# A helical minibinder against a bacterial DNA methylase

How does a small protein grip a surface that offers charges in one place and little more than methyl groups and backbone in another? That was the problem at this site on a DNA methylase from Pseudomonadaceae. Acidic side chains lay near basic ones, beside a tyrosine and a run of small residues.

The target sequence: MNKSISASDLGIHLKDADEGGLFKWFIASFLMGKRIQAEIAAQAYRVIVEKHGRDTPRKLGGCTHRQLVAMLGEAHYVRYDETTATRLLNLCKKLSDEYAGKIGQIQAASADRQTFEKRLLEFDGVGPKTLEIFMRDAAAVLY

The starting binder, 67 residues long: SENLTPAQRRQRRKLLKRRSAAKSLIAHSQERLAGAGGDDETRDSALRMIERWSGYVREADRQLAAL

Computed backbone of the complex, before any changes:
Amino acid sequence: MNKSISASDLGIHLKDADEGGLFKWFIASFLMGKRIQAEIAAQAYRVIVEKHGRDTPRKLGGCTHRQLVAMLGEAHYVRYDETTATRLLNLCKKLSDEYAGKIGQIQAASADRQTFEKRLLEFDGVGPKTLEIFMRDAAAVLY
Amino acid sequence: SENLTPAQRRQRRKLLKRRSAAKSLIAHSQERLAGAGGDDETRDSALRMIERWSGYVREADRQLAAL
Repeated sequence: MNKSISASDLGIHLKDADEGGLFKWFIASFLMGKRIQAEIAAQAYRVIVEKHGRDTPRKLGGCTHRQLVAMLGEAHYVRYDETTATRLLNLCKKLSDEYAGKIGQIQAASADRQTFEKRLLEFDGVGPKTLEIFMRDAAAVLY
Repeated sequence: SENLTPAQRRQRRKLLKRRSAAKSLIAHSQERLAGAGGDDETRDSALRMIERWSGYVREADRQLAAL
């Protein structure tokens, strides 16, 4: 990682635990949690969410695998692009199916921060690095 | 209720919020079940989520009763 990129750096607004912001920051954190330069991950976020308007679990999860691989390629996010596309689709499906498409529902249904973090780690491809990045900015509005 | 300590009132609010969230997720999963048609994977997933969140409601109710 050449430098730390915050939710604010990406124009993601987390105030009052805004659900749109929480989802966007989760996607950005997921992309930055890989062994990829932070700037390339940030550009992948901007291409998917801003350029192609895939800013909700329904919209992002409605992409085909091929569409997501192409979007990652636009950002030069090419290491692990096919696996990342699969995991983005799995992430959106699990969030939609199990938590009604809302990060805030994961938190509201969790007894404490430790349980919330455990549930985030259950998402395919969400590891300790993704969790660390996400909580860096999200913890202040959730806890 | 009106005789709870501040700590007990904080715990009650957390439990009520968690119970409400779990009930909302039960309703969501019931809608998924109703819309599953012949899709066995969706049906099984929805039934598992209903069971999971129902357990959370029961646990929240047990803890509320202990206040």

Every structure and binding outcome here came from computational prediction, and none was measured. Each variant was built from the best design so far, which we will call the reference.

## Along the two helices

With K17Y, L25A and R52A applied, predicted binding was greatly reduced. The binder's L25 had rested against the target's Y99 and Q105, its R52 had formed a salt bridge with the target's E98, and its K17 had only grazed the surface. Alanines would give up that packing and charge pairing, but no reliable complex emerged to show which loss mattered.

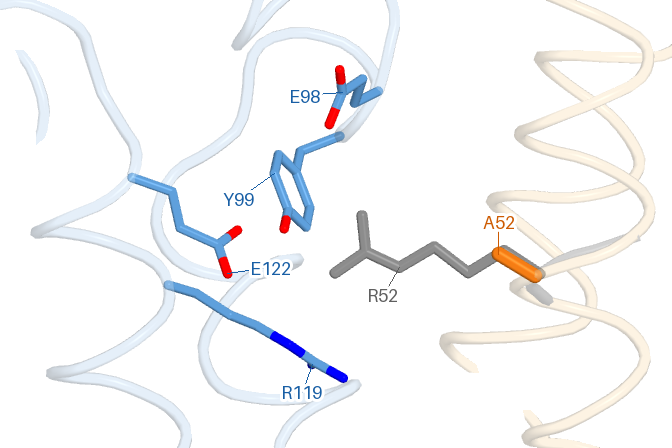
R52A, overlaid on the earlier pose near target E98, Y99 and R119, with the old side chain gray, the new one orange and target residues blue. Only one of the repeated predictions is pictured each time, with dashes for its possible hydrogen bonds; the text goes by what most predictions agree on, which may be fewer bonds.

The computed effect of K17R, R32E and Y56H on binding was strongly negative. The binder's R32 had paired with target D97, and its Y56 had hydrogen-bonded to and leaned on target R119. Glutamate at 32 would face another acid, a plausible liability, although the uncertain placement left all three replacements under suspicion.

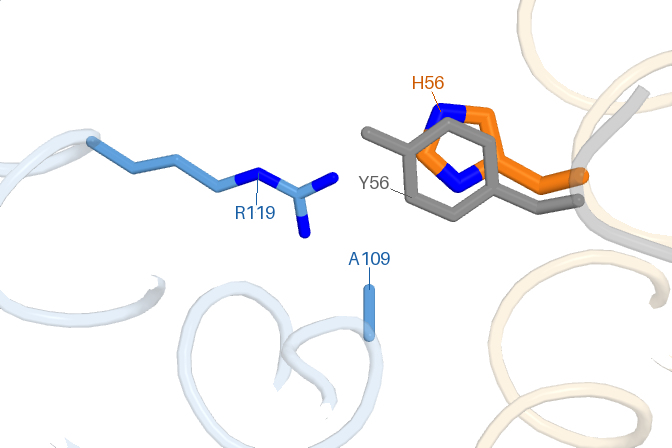
Y56H near target A109 and R119.

The R18A, A21R, R32T variant was predicted to be a much weaker binder, with no dependable pose. Binder R18 had lain against target A109 and A111, and binder A21 against A108 and A109. An arginine might not fit where a methyl group had sat, while the other replacements would remove packing and the salt bridge to target D97.

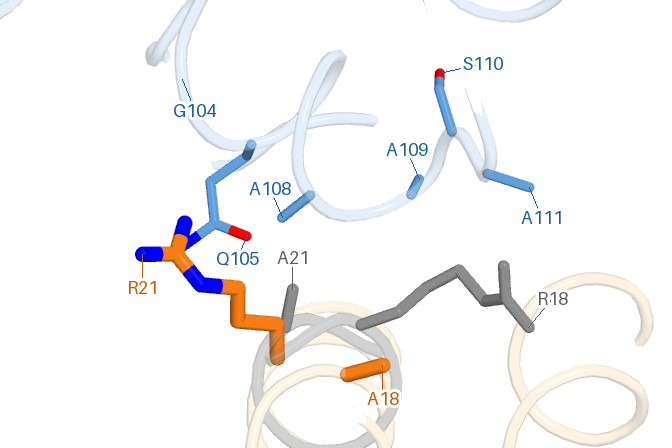
A21R and R18A near target A108, A109 and A111.

## Around the acidic pair and the tyrosine

With E51A and R52K applied, binding was presumably enhanced, and this variant became the reference. Binder position 51 made no lasting contact before or after. K52 lost arginine's salt bridge to target E98 and remained near the like charge of target R119, which hardly explained a gain. On helix 1, however, the binder's K17 now packed on target A108 and its S24 hydrogen-bonded to Q105. The pair may have let the whole binder sit better.

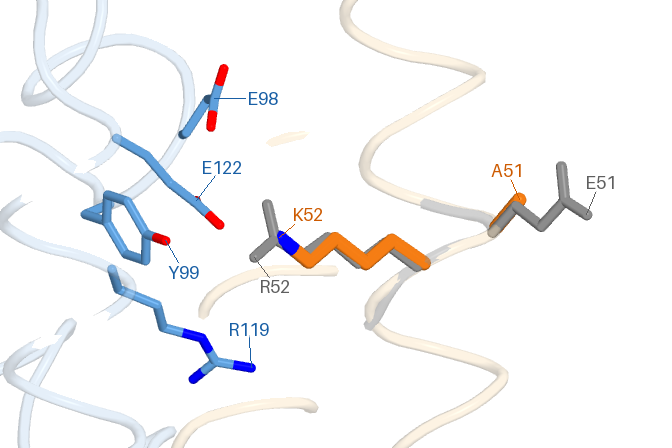
R52K and E51A, with target E98, Y99 and R119.

The modelled effect of M49T on binding was sharply negative. The binder's long, flexible methionine had lain along target E98, which the short, branched threonine scarcely reached. The new contacts of binder K17 and S24 disappeared too, suggesting that support on helix 2 helped position helix 1.

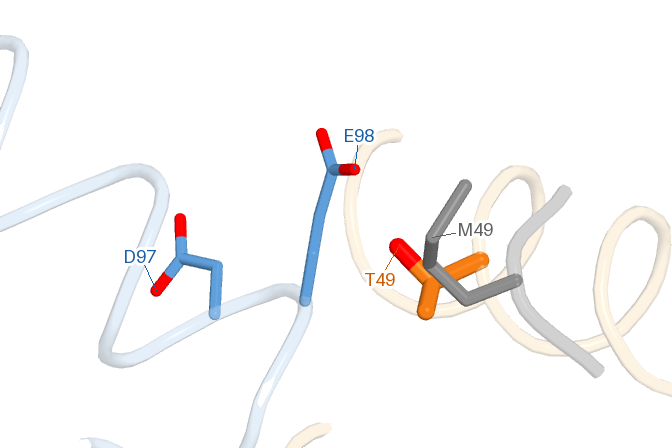
M49T beside target D97 and E98.

Next came S24T, L25N and W53E, a variant expected to bind far more weakly. Binder S24 had bonded to target Q105, while binder L25 and W53 had both packed on target Y99, with the tryptophan also covering A109 and R119. No credible complex was found, perhaps because two hydrophobic side chains around the tyrosine had become polar.

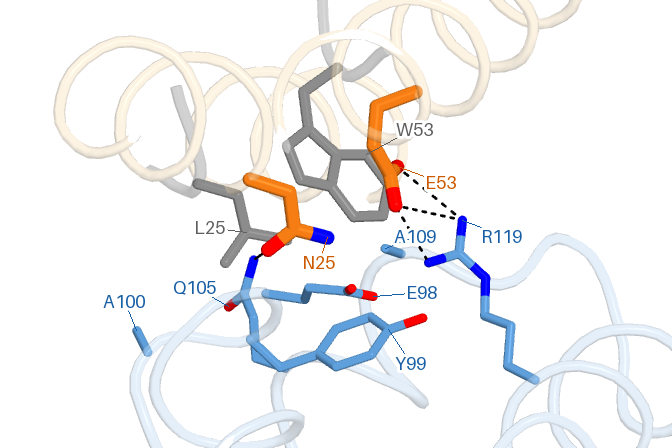
L25N and W53E near target Y99, Q105, A109 and R119.

With S45H applied, predicted binding improved, and the histidine joined the reference. The binder's serine had made no persistent contact. Histidine reached target E98, packing against it and forming a hydrogen bond. Its ring offered both a flat surface and a donor for the carboxylate, which probably accounted for the gain.

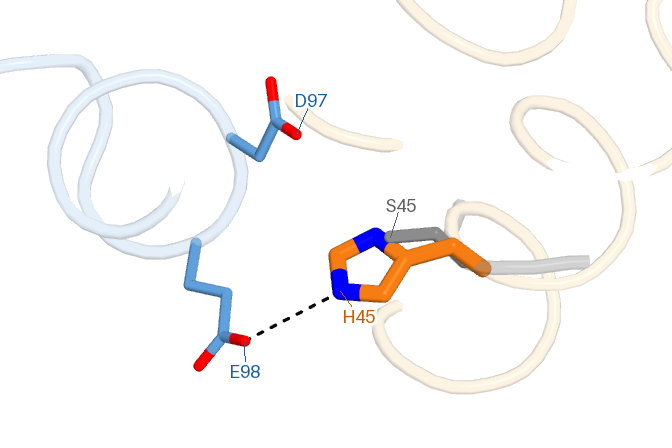
S45H beside target D97 and E98.

The effect of H45R on computed binding was markedly negative. Arginine traded histidine's hydrogen bond and packing on target E98 for salt bridges to both D97 and E98, with packing on D97. But it also approached the target's positive K93, and although binder Y56 gained packing on target R119, binder S24 lost its bond to Q105. The added charge pairs apparently could not pay for repulsion and a disturbed fit.

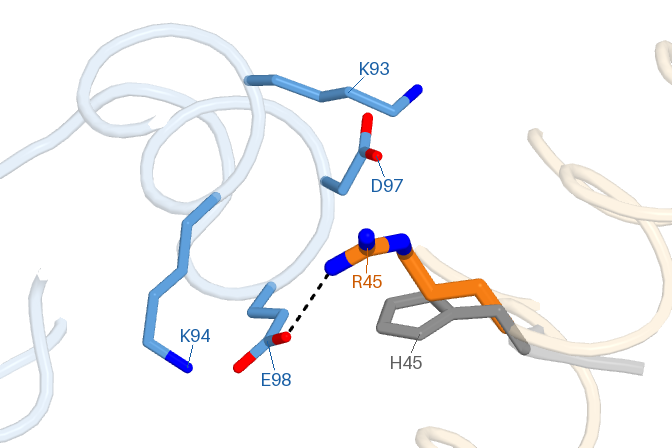
H45R among target K93, K94, D97 and E98.

The H28N, K52E, W53P variant was modelled as a far weaker binder and could not be placed reliably. Binder H28 had hydrogen-bonded to the backbone of target S96 and D97 and packed on A100, whereas binder K52 had only brushed target Y99. Asparagine might have fallen short of that backbone, and proline would both remove the tryptophan ring and strain helix 2.

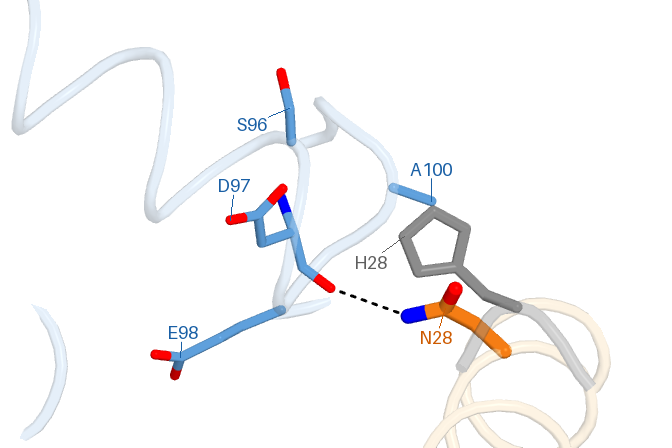
H28N near target S96, D97 and A100.

## Helix 1 and the alanine-rich stretch

With R18Q, S24A and D61N applied, binding was presumably reduced. Binder Q18 kept arginine's packing on target A111 but lost that on A109. Binder A24, lacking a hydroxyl, could no longer hydrogen-bond to target Q105, and position 61 stayed out of contact. Either loss could have contributed.

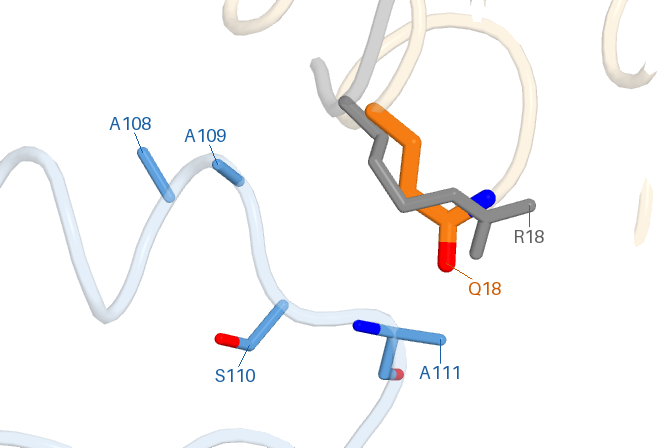
R18Q near target A109, S110 and A111.

The predicted effect of R12E on binding was negative. Neither side chain at this binder position touched the target consistently, so contacts did not explain the result. The charge reversal may have acted at longer range or on the helix itself.

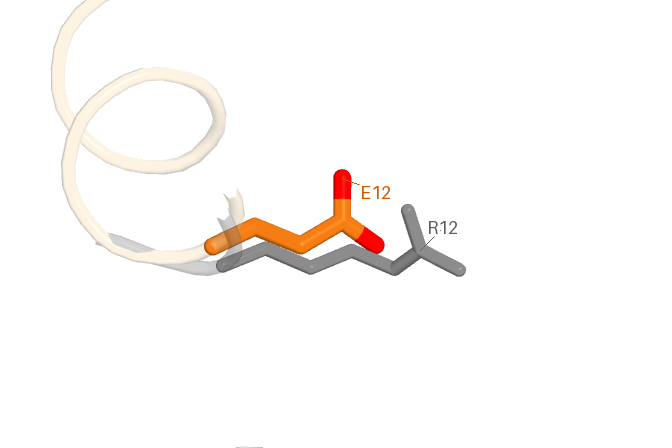
R12E, with no target residue close enough to be drawn.

The K17R, R18Q, Y56V variant was predicted to be the stronger binder, and all three replacements were carried forward. Binder R17 kept lysine's packing on target A108 and added a hydrogen bond to Q107. This time binder Q18 held both target A109 and A111 and bonded to the backbone of A109. Meanwhile, binder V56 gave up tyrosine's hydrogen bond to target R119. The new bonds on helix 1 plausibly outweighed that loss, though no replacement was isolated. Both K17R and R18Q had appeared in poorer variants, so the accompanying replacements mattered.

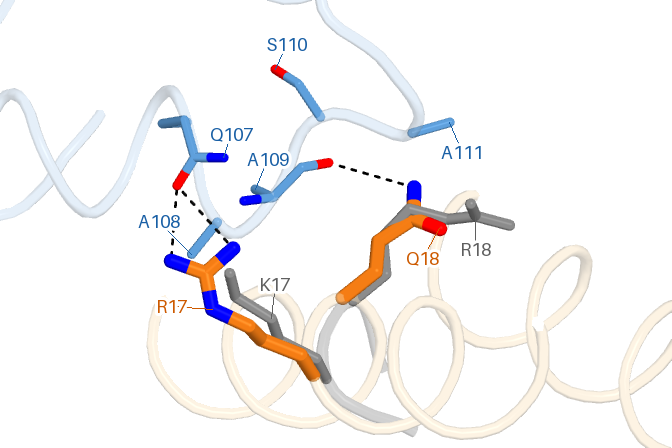
R18Q and K17R along target Q107 to A111.

With K14L, R17L and A21F applied, expected binding fell steeply, and the pose became uncertain. Binder K14 had hydrogen-bonded to the backbone of target A111, and binder R17 to Q107. Leucine side chains could do neither. Phenylalanine at 21, like arginine earlier, may also have been too bulky against target A108 and A109.

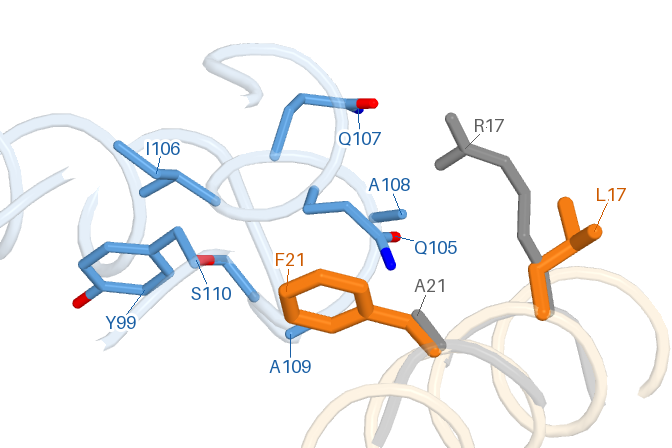
A21F and R17L, overlaid on the earlier pose near target Q107, A108 and A109.

The computed effect of R17K and L25V on binding was strongly negative, with no trustworthy pose. Binder R17 had engaged target Q107 and A108, but earlier references had docked with lysine there. Suspicion therefore fell more on the valine, which is shorter than leucine, less suited to a helix, and perhaps unable to span target Y99 and Q105.

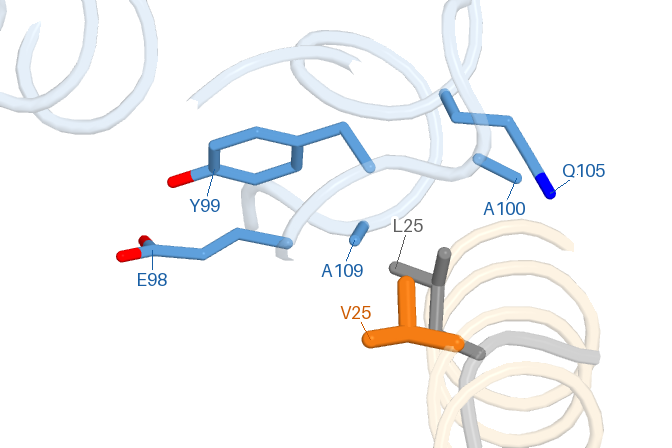
L25V, overlaid on the earlier pose near target Y99 and Q105.

## Helix 2 against Y99 and E98

The W53Q variant was predicted to be a much weaker binder and had no convincing placement. The binder's tryptophan had spread across target Y99, A109 and R119, a surface that glutamine's small polar amide presumably could not cover. This single replacement showed that losing the tryptophan could be enough to undo the modelled interface.

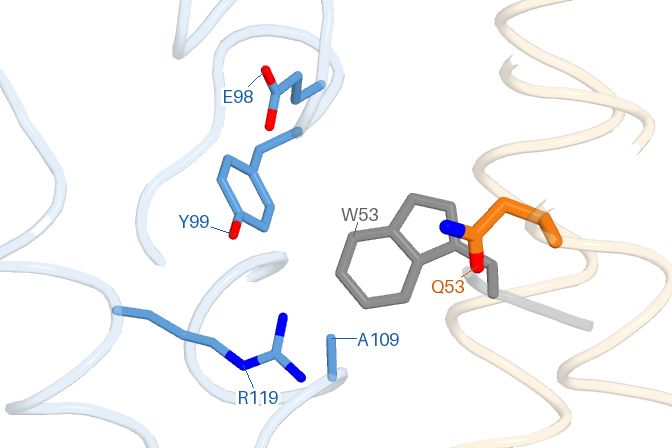
W53Q near target Y99, A109 and R119.

With M49F, K52Q and W53K applied, predicted binding was greatly reduced, again without a reliable complex. Glutamine would have removed binder K52's like charge near target R119, but lysine at 53 would put another close by while sacrificing the ring. Whether phenylalanine could take over methionine's packing on target E98 remained unknown.

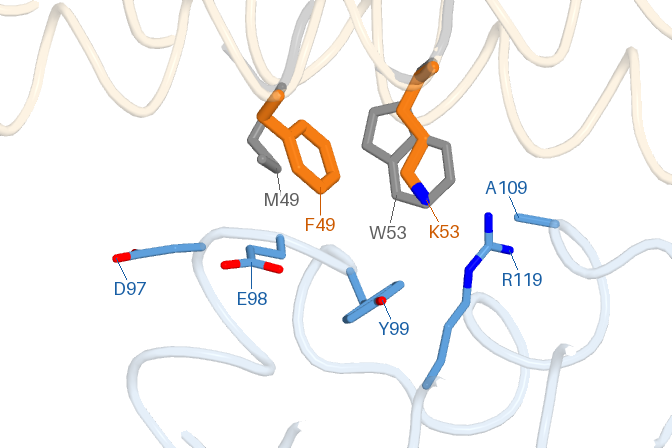
W53K and M49F, overlaid on the earlier pose near target E98, Y99 and R119.

The modelled effect of R17K and H45R on binding was negative. Binder K17 preserved arginine's contacts with target Q107 and A108. Binder R45 still packed on target E98 but exchanged histidine's hydrogen bond for a salt bridge to D97. Binder R32 now lay near target K93, and binder S24 and L25 both lost their hold on Q105. As before, arginine at 45 seemed to unsettle distant contacts.

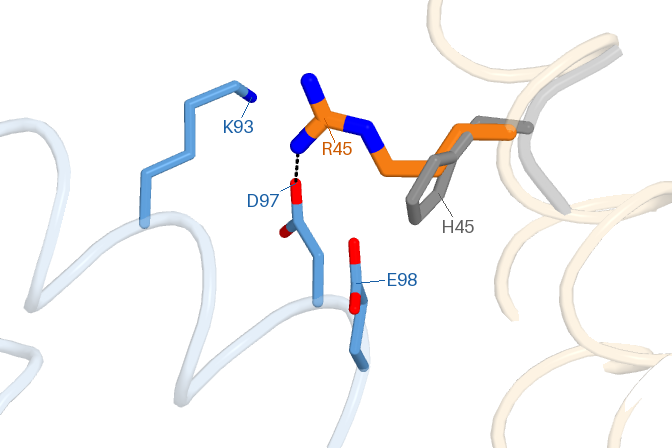
H45R near target K93, D97 and E98.

## What this surface asks of a binder

The best design overall carried K17R, R18Q, S45H, E51A, R52K and Y56V. Its interface was modelled with confidence, and it was predicted to bind far better than the start.

Its sequence: SENLTPAQRRQRRKLLRQRSAAKSLIAHSQERLAGAGGDDETRDHALRMIAKWSGVVREADRQLAAL

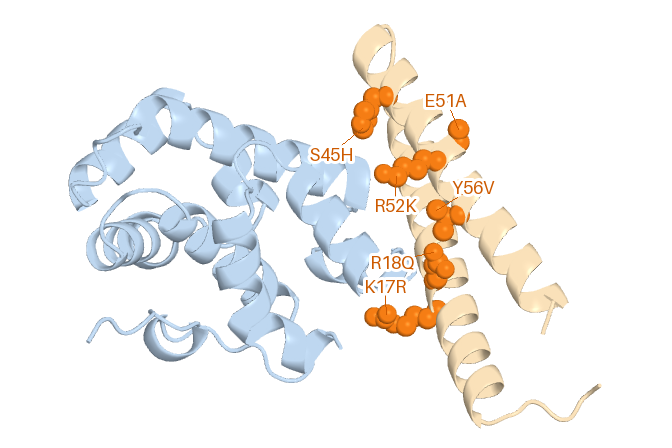
The final complex, with the target pale blue, the binder pale orange and side chains that differ from the start as orange spheres.

The predictions favored a hydrophobic center, with binder W53 and L25 against target Y99 and a small A21 facing target A108 and A109. Along helix 1, they favored hydrogen-bonding side chains: binder K14 and Q18 for the target's backbone, R17 for its Q107, S24 for its Q105, and H28 for the backbone of its S96 and D97. At the acidic pair, binder R32 met target D97, while binder H45 and the long M49 held target E98.

Single replacements gave the clearest evidence, supporting tryptophan at binder position 53, methionine at 49 and histidine at 45, and arguing against glutamate at 12. Combined replacements cautioned more tentatively against bulk at 21, shorter side chains at 25 and an acid at 32. The predictions also disfavored arginine at 45, where extra salt bridges came with the loss of contact at target Q105.